# Antibody mutations against YlxP-like protein

The target, YlxP-like protein: MFTGTVVFDLLLPGDSRSLKAKRSYVRPIVAALRRVEVSAAEVGALDLHGRAEIGVAVVAATAAHVREVLDSCERLVATRPEVELLSVRRRLHGADD

The starting antibody Fv, with its heavy chain (HC) and light chain (LC) each numbered sequentially: VH: QVQLQESGPGLVKPSETLSLTCTVSGFSLSGKKWHWVRQAPGKGLEWLGVITARGYTNYNTPFTSRLTISVDTSKNQFSLKLSSVTAADTAVYYCARSFGGEIGHWGQGTLVTVSS VL: EIVLTQSPDFQSVTPKEKVTITCRASQSVDKKLHWYQQKPDQSPKLLIKHASTLLSGIPSRFSGSGSGTDFTLTINSLEAEDAATYYCQQFKSSLLTFGQGTKLEIK

Structure prediction before any mutation:
Amino acid sequence: MFTGTVVFDLLLPGDSRSLKAKRSYVRPIVAALRRVEVSAAEVGALDLHGRAEIGVAVVAATAAHVREVLDSCERLVATRPEVELLSVRRRLHGADD
Amino acid sequence: QVQLQESGPGLVKPSETLSLTCTVSGFSLSGKKWHWVRQAPGKGLEWLGVITARGYTNYNTPFTSRLTISVDTSKNQFSLKLSSVTAADTAVYYCARSFGGEIGHWGQGTLVTVSS
Amino acid sequence: EIVLTQSPDFQSVTPKEKVTITCRASQSVDKKLHWYQQKPDQSPKLLIKHASTLLSGIPSRFSGSGSGTDFTLTINSLEAEDAATYYCQQFKSSLLTFGQGTKLEIK
């Protein structure tokens, strides 16, 4: 059993000037990630309106499958037109971790 | 100072593959999104797709089976291949850069004609 | 897919007139809509971002308004150099779409 996590660090558009405005950008991204059948949530920069950190977790039988799922999540986030993906922090855990 | 320049054959035969390259100067591909947009003569703008420097793509639905966008970061270039072309694919093809959802930098465009 | 329908398709205009172009979306795009200007034989140029924010260097006679499904681009006192085709573009969806365009010509 392998477990993978990733944190996506996002820059939000310049019109994201309140936490309410921020939610209009973040909620659709989290919802889209959850449809990939992963665990997803905003996990950092919670009090900033111009930034968001979105965390994802997934479990699979092989490390290759974990990487495939995380790649799909990154593609989904990276190609969203309204946000910029600043950094990607991945962690992979094997059966003996 | 960011400049985008399209290059490739201006004439392509029907059923063959249209191939274009965008050369980017004055800026790295990293941290931005890179688009192909086309415009048939006398018609409107049609978005084809986007690629990131890490190679992640998203394609307009009618093109998912025929379109490949690729990136070569060592040459600071990204490319378009459109297979099985017909006269309907005759257009001016633009490469473009976006940031924050804004497609603010465009190449000058290159006309590609599909003709026997 | 989110369809953008512009109105009118074409308008012949007199300098100094107020010109209004509309864009209607098939579903809500919030304020995630841009306006572009394209002069003959030129690449498109971004004018207005997020429905109403004018880009730096764009004349103040241009303005945008709207939210949801109905959007308007206004040129308050048309100048001859404003003869061009105007496009709206939504970015609510990762599948970007443009309106069909509105061509303005000088009478």
């Amino acid at each position: 059993m392998f477990t993978g996590t990733v944190v996506f660090d996002l820059l939000l558009p310049g019109d994201s000037r309140s936490l309410k405005a921020k939610r209009s950008y973040v909620r659709p991204i989290v919802a889209a990630l959850r449809r990939v059948e992963v665990s997803a949530a905003e996990v950092g920069a919670l009090d900033l309106h111009g930034r968001a950190e979105i965390g994802v977790a997934v479990v699979a039988a092989t490390a290759a499958h974990v990487r495939e799922v995380l790649d799909s999540c990154e593609r989904l986030v990276a190609t969203r037109p309204e946000v910029e993906l600043l950094s990607v922090r991945r962690r992979l855990h094997g059966a003996d971790d | 100072q960011v400049q985008l320049q399209e290059s490739g054959p201006g004439l392509v035969k029907p059923s063959e593959t249209l191939s274009l390259t965008c050369t980017v100067s004055g800026f790295s591909l990293s941290g931005k999104k890179w688009h192909w947009v086309r415009q048939a003569p006398g018609k409107g703008l049609e978005w084809l797709g986007v690629i990131t420097a890490r190679g992640y793509t998203n394609y307009n639905t009618p093109f998912t089976s025929r379109l490949t966008i690729s990136v070569d970061t060592s040459k600071n270039q990204f490319s378009l291949k459109l297979s099985s072309v017909t006269a309907a694919d005759t257009a001016v093809y633009y490469c473009a850069r976006s940031f924050g959802g804004e497609i603010g930098h465009w190449g000058q465009g290159t006309l590609v004609t599909v003709s026997s | 897919e989110i369809v953008l329908t512009q109105s009118p398709d074409f308008q012949s205009v007199t300098p100094k007139e107020k010109v209004t172009i509309t864009c209607r979306a098939s579903q809500s795009v919030d304020k995630k809509l841009h306006w572009y200007q394209q002069k003959p034989d030129q690449s498109p140029k971004l004018l207005i971002k997020h429905a109403s924010t004018l880009l730096s260097g764009i004349p103040s006679r241009f303005s945008g308004s709207g939210s949801g499904t109905d959007f308007t681009l206004t040129i308050n006192s048309l100048e001859a150099e404003d003869a061009a085709t105007y496009y709206c573009q939504q970015f609510k969806s990762s599948l970007l779409t443009f309106g069909q365009g509105t061509k303005l010509e000088i009478k």

All structures and outcomes here are computed predictions of the interface, and none has been checked by experiment.

## Trial 1: LC F91->K

What happens when lysine replaces this phenylalanine in CDR-L3?

Predicted affinity decreases sharply. LC F91 rests against target P81 and E82, whereas the lysine variant cannot be placed reliably on the target. A charge is probably a poor substitute for a nonpolar surface beside the proline ring. The starting design remains the template, the best design so far and the basis for the next trial.

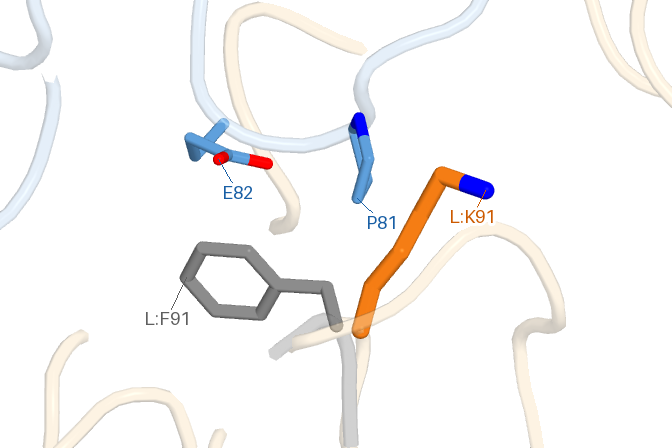
LC F91->K beside target P81 and E82, with the old side chain in gray, the new one in orange and target residues in blue. Dashes in these pictures mark polar contacts in a single prediction; the discussion ignores those that don't recur across predictions.

## Trial 2: HC T52->L and HC T57->V

Does it matter if two CDR-H2 threonines become nonpolar?

The pair is predicted to be tolerated. HC T52 only grazes target A78, while leucine lies against A78 and T79. HC position 57 stays marginal, and LC K32 loses its salt bridge to target E82. With no net gain, neither mutation is kept.

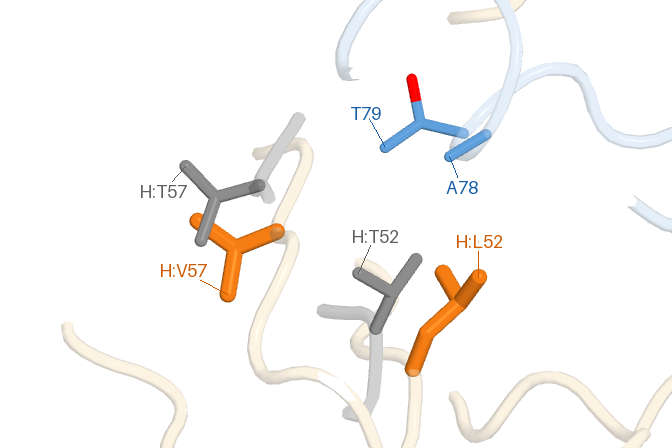
HC T52->L and HC T57->V with target A78 and T79.

## Trial 3: HC R54->K and LC K92->Y

What comes of exchanging one positive residue for another in CDR-H2 while placing tyrosine in CDR-L3?

Predicted affinity increases, and both mutations enter the template. HC K54 forms the same salt bridge to target E74 that arginine does, and LC position 92 only brushes target R80 with either side chain. Elsewhere, HC K33 gains contact with target P81, while the LC K32 salt bridge to target E82 is lost. These shifts do not clearly explain the gain, and neither mutation can be credited alone.

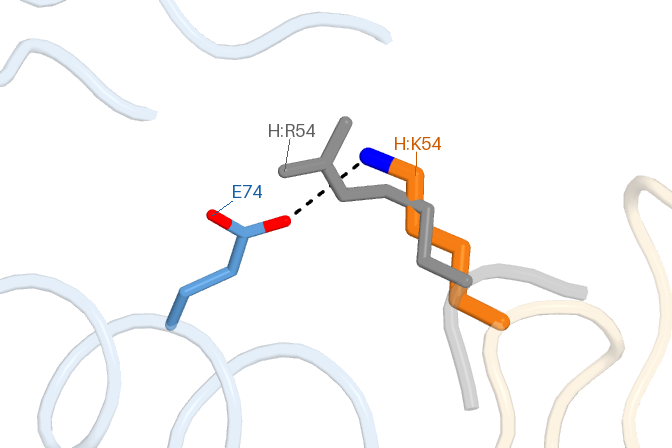
HC R54->K with target E74.

## Trial 4: LC F91->L

How does leucine compare with the aromatic ring at this CDR-L3 position?

The mutation is predicted to be advantageous and is carried forward. In the current template, LC F91 leans on target E82, while leucine meets both P81 and E82. LC K32 regains its salt bridge to target E82, although HC K33 loses contact with target P81. A smaller, branched side chain may fit this loop better while keeping the nonpolar character that lysine gives up.

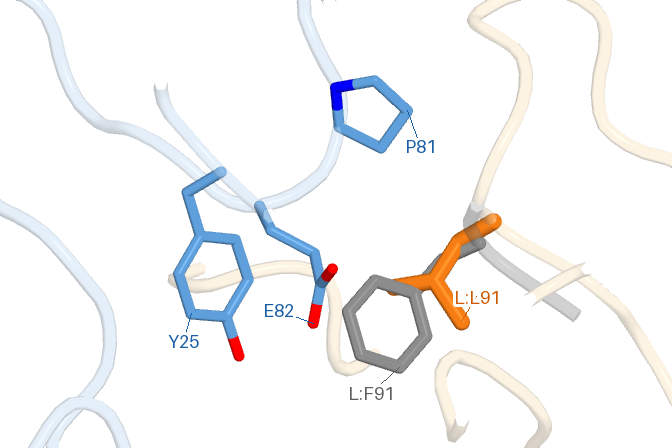
LC F91->L with target Y25, P81 and E82.

## Trial 5: HC G100->L

What is the effect of giving this CDR-H3 glycine a leucine side chain?

Predicted affinity increases, so HC L100 joins the template. Glycine offers just a backbone hydrogen bond to target E84. Leucine keeps that bond and nestles against target L11, L12, P13, V83 and E84, and neighboring HC F99 now reaches target L11 too. Covering this largely hydrophobic patch is the likely source of the gain.

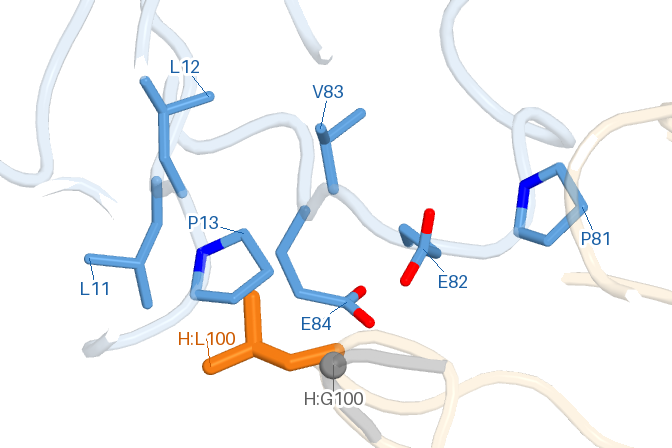
HC G100->L with target L11 to P13 and P81 to E84.

## Trial 6: LC V29->I

Does a slightly longer side chain in CDR-L1 make a difference?

Predicted affinity is essentially unchanged. Neither valine nor isoleucine makes lasting contact with the target, so this conservative exchange probably has little to act on. The template keeps valine.

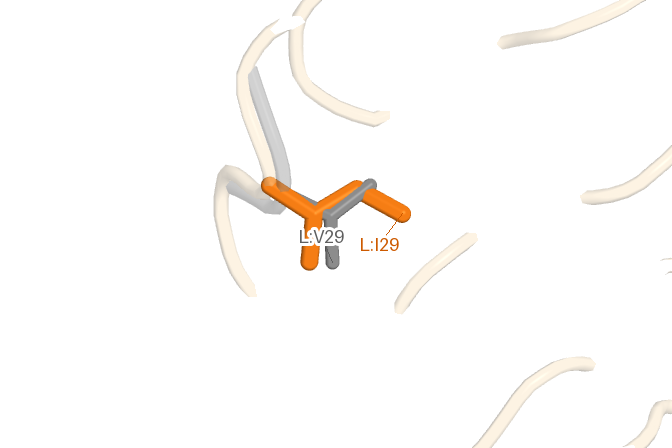
LC V29->I, with no target residue near enough to be drawn.

## Trial 7: HC G31->R

What does arginine do in place of a glycine in CDR-H1?

It is predicted to be tolerated, without benefit. Glycine skims target E84, and arginine only skims E84 and L86. No salt bridge appears despite the acidic residue nearby, a reminder that opposite charges also need suitable geometry to pair. Glycine stays in the template.

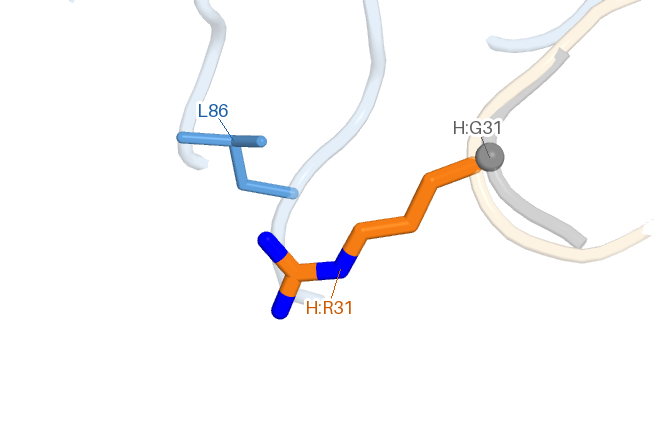
HC G31->R with target L86.

## Trial 8: HC K33->E and LC L96->P

How does the design respond to a charge reversal in CDR-H1 together with a proline in CDR-L3?

The combination is predicted to be severely damaging and is dropped. In the template, HC K33 lies against target T79, hydrogen bonds to the backbone of R80 and V83, and forms a salt bridge with E84. LC L96 touches target P81.

The variant yields no dependable model of the complex. Glutamate cannot donate those hydrogen bonds and would be expected to repel target E84, but proline may also distort CDR-L3, so the blame cannot be divided.

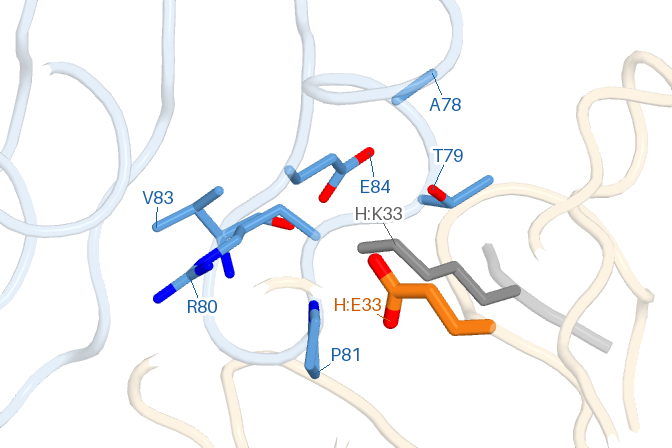
HC K33->E with target A78 to P81, V83 and E84.

## Trial 9: LC H50->K

What changes when this CDR-L2 histidine becomes lysine?

Predicted affinity holds about level. Histidine sits against target P13 and D15 and hydrogen bonds to E82. Lysine instead forms a salt bridge with target D15 and a hydrogen bond to Y25, while LC L91 loses contact with target P81. One set of interactions seems to offset the other, and the template retains histidine.

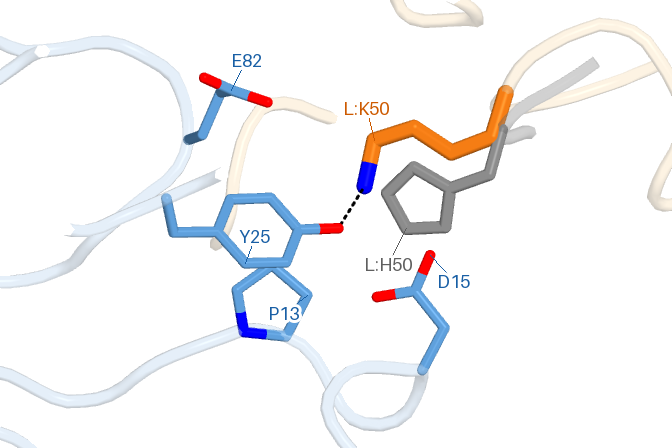
LC H50->K with target P13, D15, Y25 and E82.

## Trial 10: HC L100->W and LC S94->D

What follows from tryptophan in CDR-H3 combined with aspartate in CDR-L3?

Predicted affinity decreases greatly, and neither mutation is kept. HC W100 preserves leucine's contacts and backbone hydrogen bond and adds target E82, but HC F99 loses target L11. LC position 94 remains at the fringe of target R80 and P81.

The contacts alone do not explain so large a loss. The bulky ring may fit poorly, although a cost from the aspartate cannot be excluded.

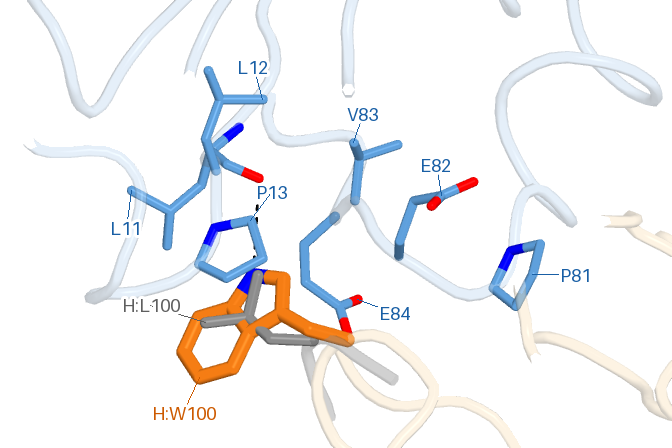
HC L100->W with target L11 to P13 and P81 to E84.

## Trial 11: LC S94->E

How does glutamate fare on its own at this CDR-L3 position?

The mutation is predicted to be tolerated. Serine makes only glancing contact with target R80 and P81, whereas glutamate forms a salt bridge with R80. The new pairing may merely repay the cost of drawing water away from the charges. The template is unchanged.

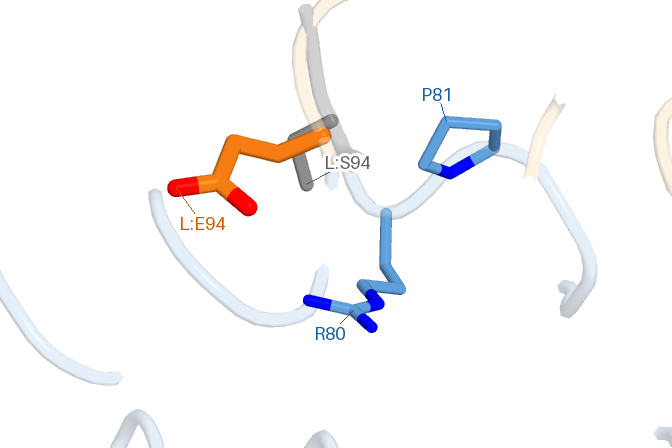
LC S94->E with target R80 and P81.

## Trial 12: HC G101->N

What if asparagine takes the place of this glycine in CDR-H3?

The mutation is predicted to be damaging, so glycine stays. Both residues make a backbone-to-backbone hydrogen bond with target P81, and asparagine also presses against P81 and E82. However, LC K32 and LC L91 lose their contacts with target E82, including the salt bridge. The added side chain appears to crowd the light chain away from that residue.

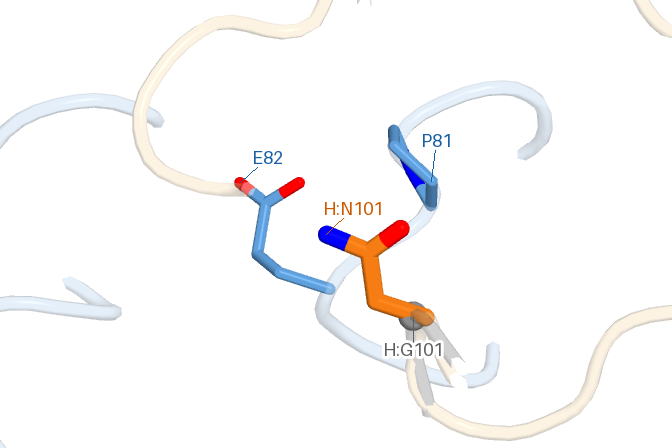
HC G101->N with target P81 and E82.

## Trial 13: HC L100->I and LC L96->T

What happens when leucines in CDR-H3 and CDR-L3 become isoleucine and threonine?

Predicted affinity stays about the same. HC I100 keeps target L11, P13 and the backbone hydrogen bond to E84, but covers less of the patch. LC T96 gives up leucine's contact with target P81, and the LC K32 salt bridge to target E82 disappears. The contacts do not show why these losses cost so little, though the remaining aliphatic cover may suffice. Both leucines stay in the template.

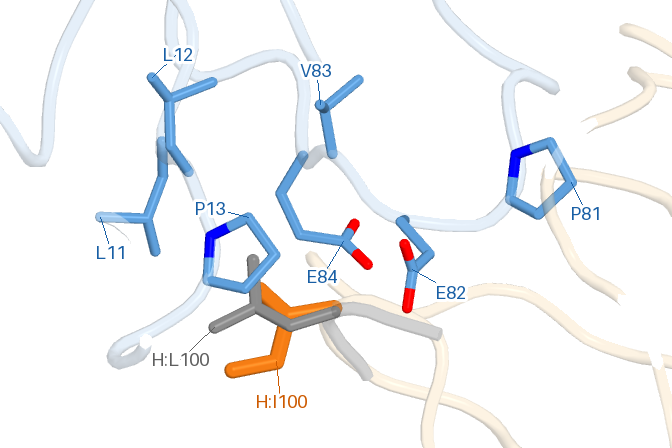
HC L100->I with target L11 to P13 and P81 to E84.

## Trial 14: HC L100->Y

How does tyrosine compare with leucine at this CDR-H3 position?

Predicted affinity decreases, and leucine is retained. Tyrosine still meets target L12, P13, V83 and E84, but the backbone hydrogen bond to E84 is gone, and neither it nor HC F99 lies against target L11. Together with the tryptophan and isoleucine variants, this suggests that the patch accommodates aliphatic side chains better than large rings.

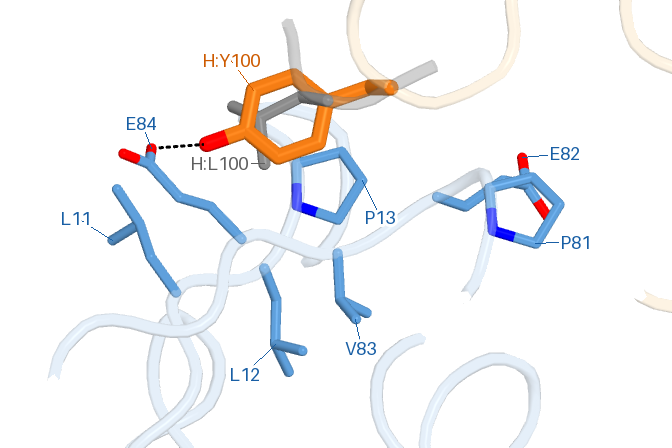
HC L100->Y with target L11 to P13 and P81 to E84.

## Trial 15: LC L96->S

Does a small polar residue behave differently from leucine here in CDR-L3?

Serine is predicted to be tolerated. Leucine touches target P81, while serine has no persistent contact with the target. As with threonine, the result suggests that this contact contributes little. The mutation is not carried forward.

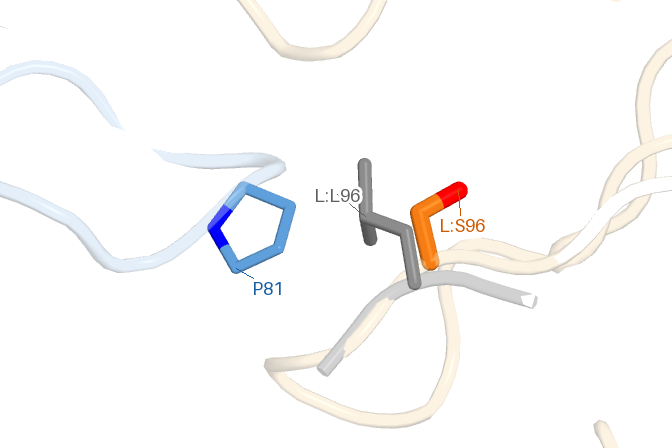
LC L96->S with target P81.

## Trial 16: HC K33->W and HC Y56->N

What results from tryptophan in CDR-H1 alongside asparagine in CDR-H2?

The pair is predicted to be highly damaging, and the template stands. No trustworthy bound arrangement emerges for the variant. Tryptophan lacks the charge that HC K33 offers to target E84 and the nearby backbone. Asparagine is probably too small to replace HC Y56, which lies along target E74, R75 and A78 and hydrogen bonds to E74. Either mutation, or both, could be responsible.

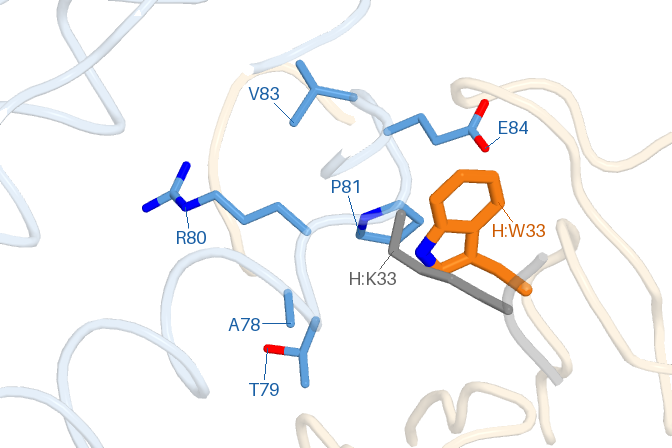
HC K33->W with target A78 to P81, V83 and E84.

## The design with HC R54->K, HC G100->L, LC F91->L and LC K92->Y

The best design of the series is the template from trial 5, with predicted affinity far above that of the start and a confidently modelled interface.

Its sequence: VH: QVQLQESGPGLVKPSETLSLTCTVSGFSLSGKKWHWVRQAPGKGLEWLGVITAKGYTNYNTPFTSRLTISVDTSKNQFSLKLSSVTAADTAVYYCARSFLGEIGHWGQGTLVTVSS VL: EIVLTQSPDFQSVTPKEKVTITCRASQSVDKKLHWYQQKPDQSPKLLIKHASTLLSGIPSRFSGSGSGTDFTLTINSLEAEDAATYYCQQLYSSLLTFGQGTKLEIK

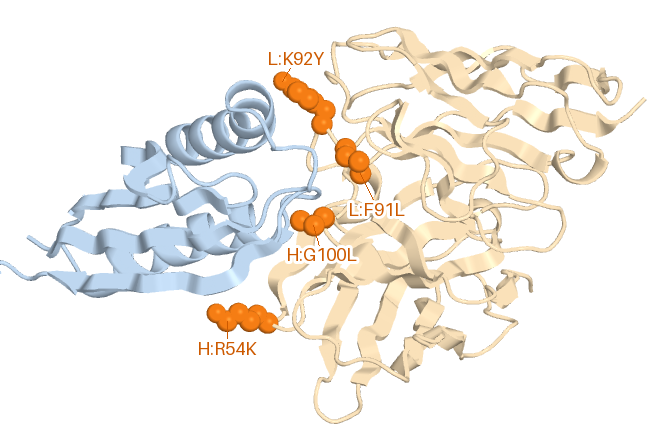
The whole final complex, with the target in pale blue, the binder in pale orange and side chains that differ from the start as orange spheres.

## What this target wants from a binder

The predictions favor a binder that surrounds the target's R80 to V83 loop and adjoining E84, and covers the hydrophobic patch at L11 to P13. Leucine is favored at HC position 100, where isoleucine also appears acceptable, and at LC position 91 beside target P81. Glycine at HC position 101 supplies a backbone hydrogen bond while apparently leaving room for the light chain.

In the models, HC K33 ties the target loop's backbone and E84 to the binder, while HC K54 and the ring of HC Y56 hold the target helix around E74. The predictions favor keeping HC K33 and HC Y56, although each is replaced only alongside another mutation. LC position 96 accepts small polar residues, and new salt bridges from LC positions 50 and 94 bring no predicted gain.

The predictions argue against lysine at LC position 91, large aromatic rings at HC position 100 and asparagine at HC position 101, and they leave proline at LC position 96 suspect. Added contact seems most useful when it leaves the neighboring interactions in place.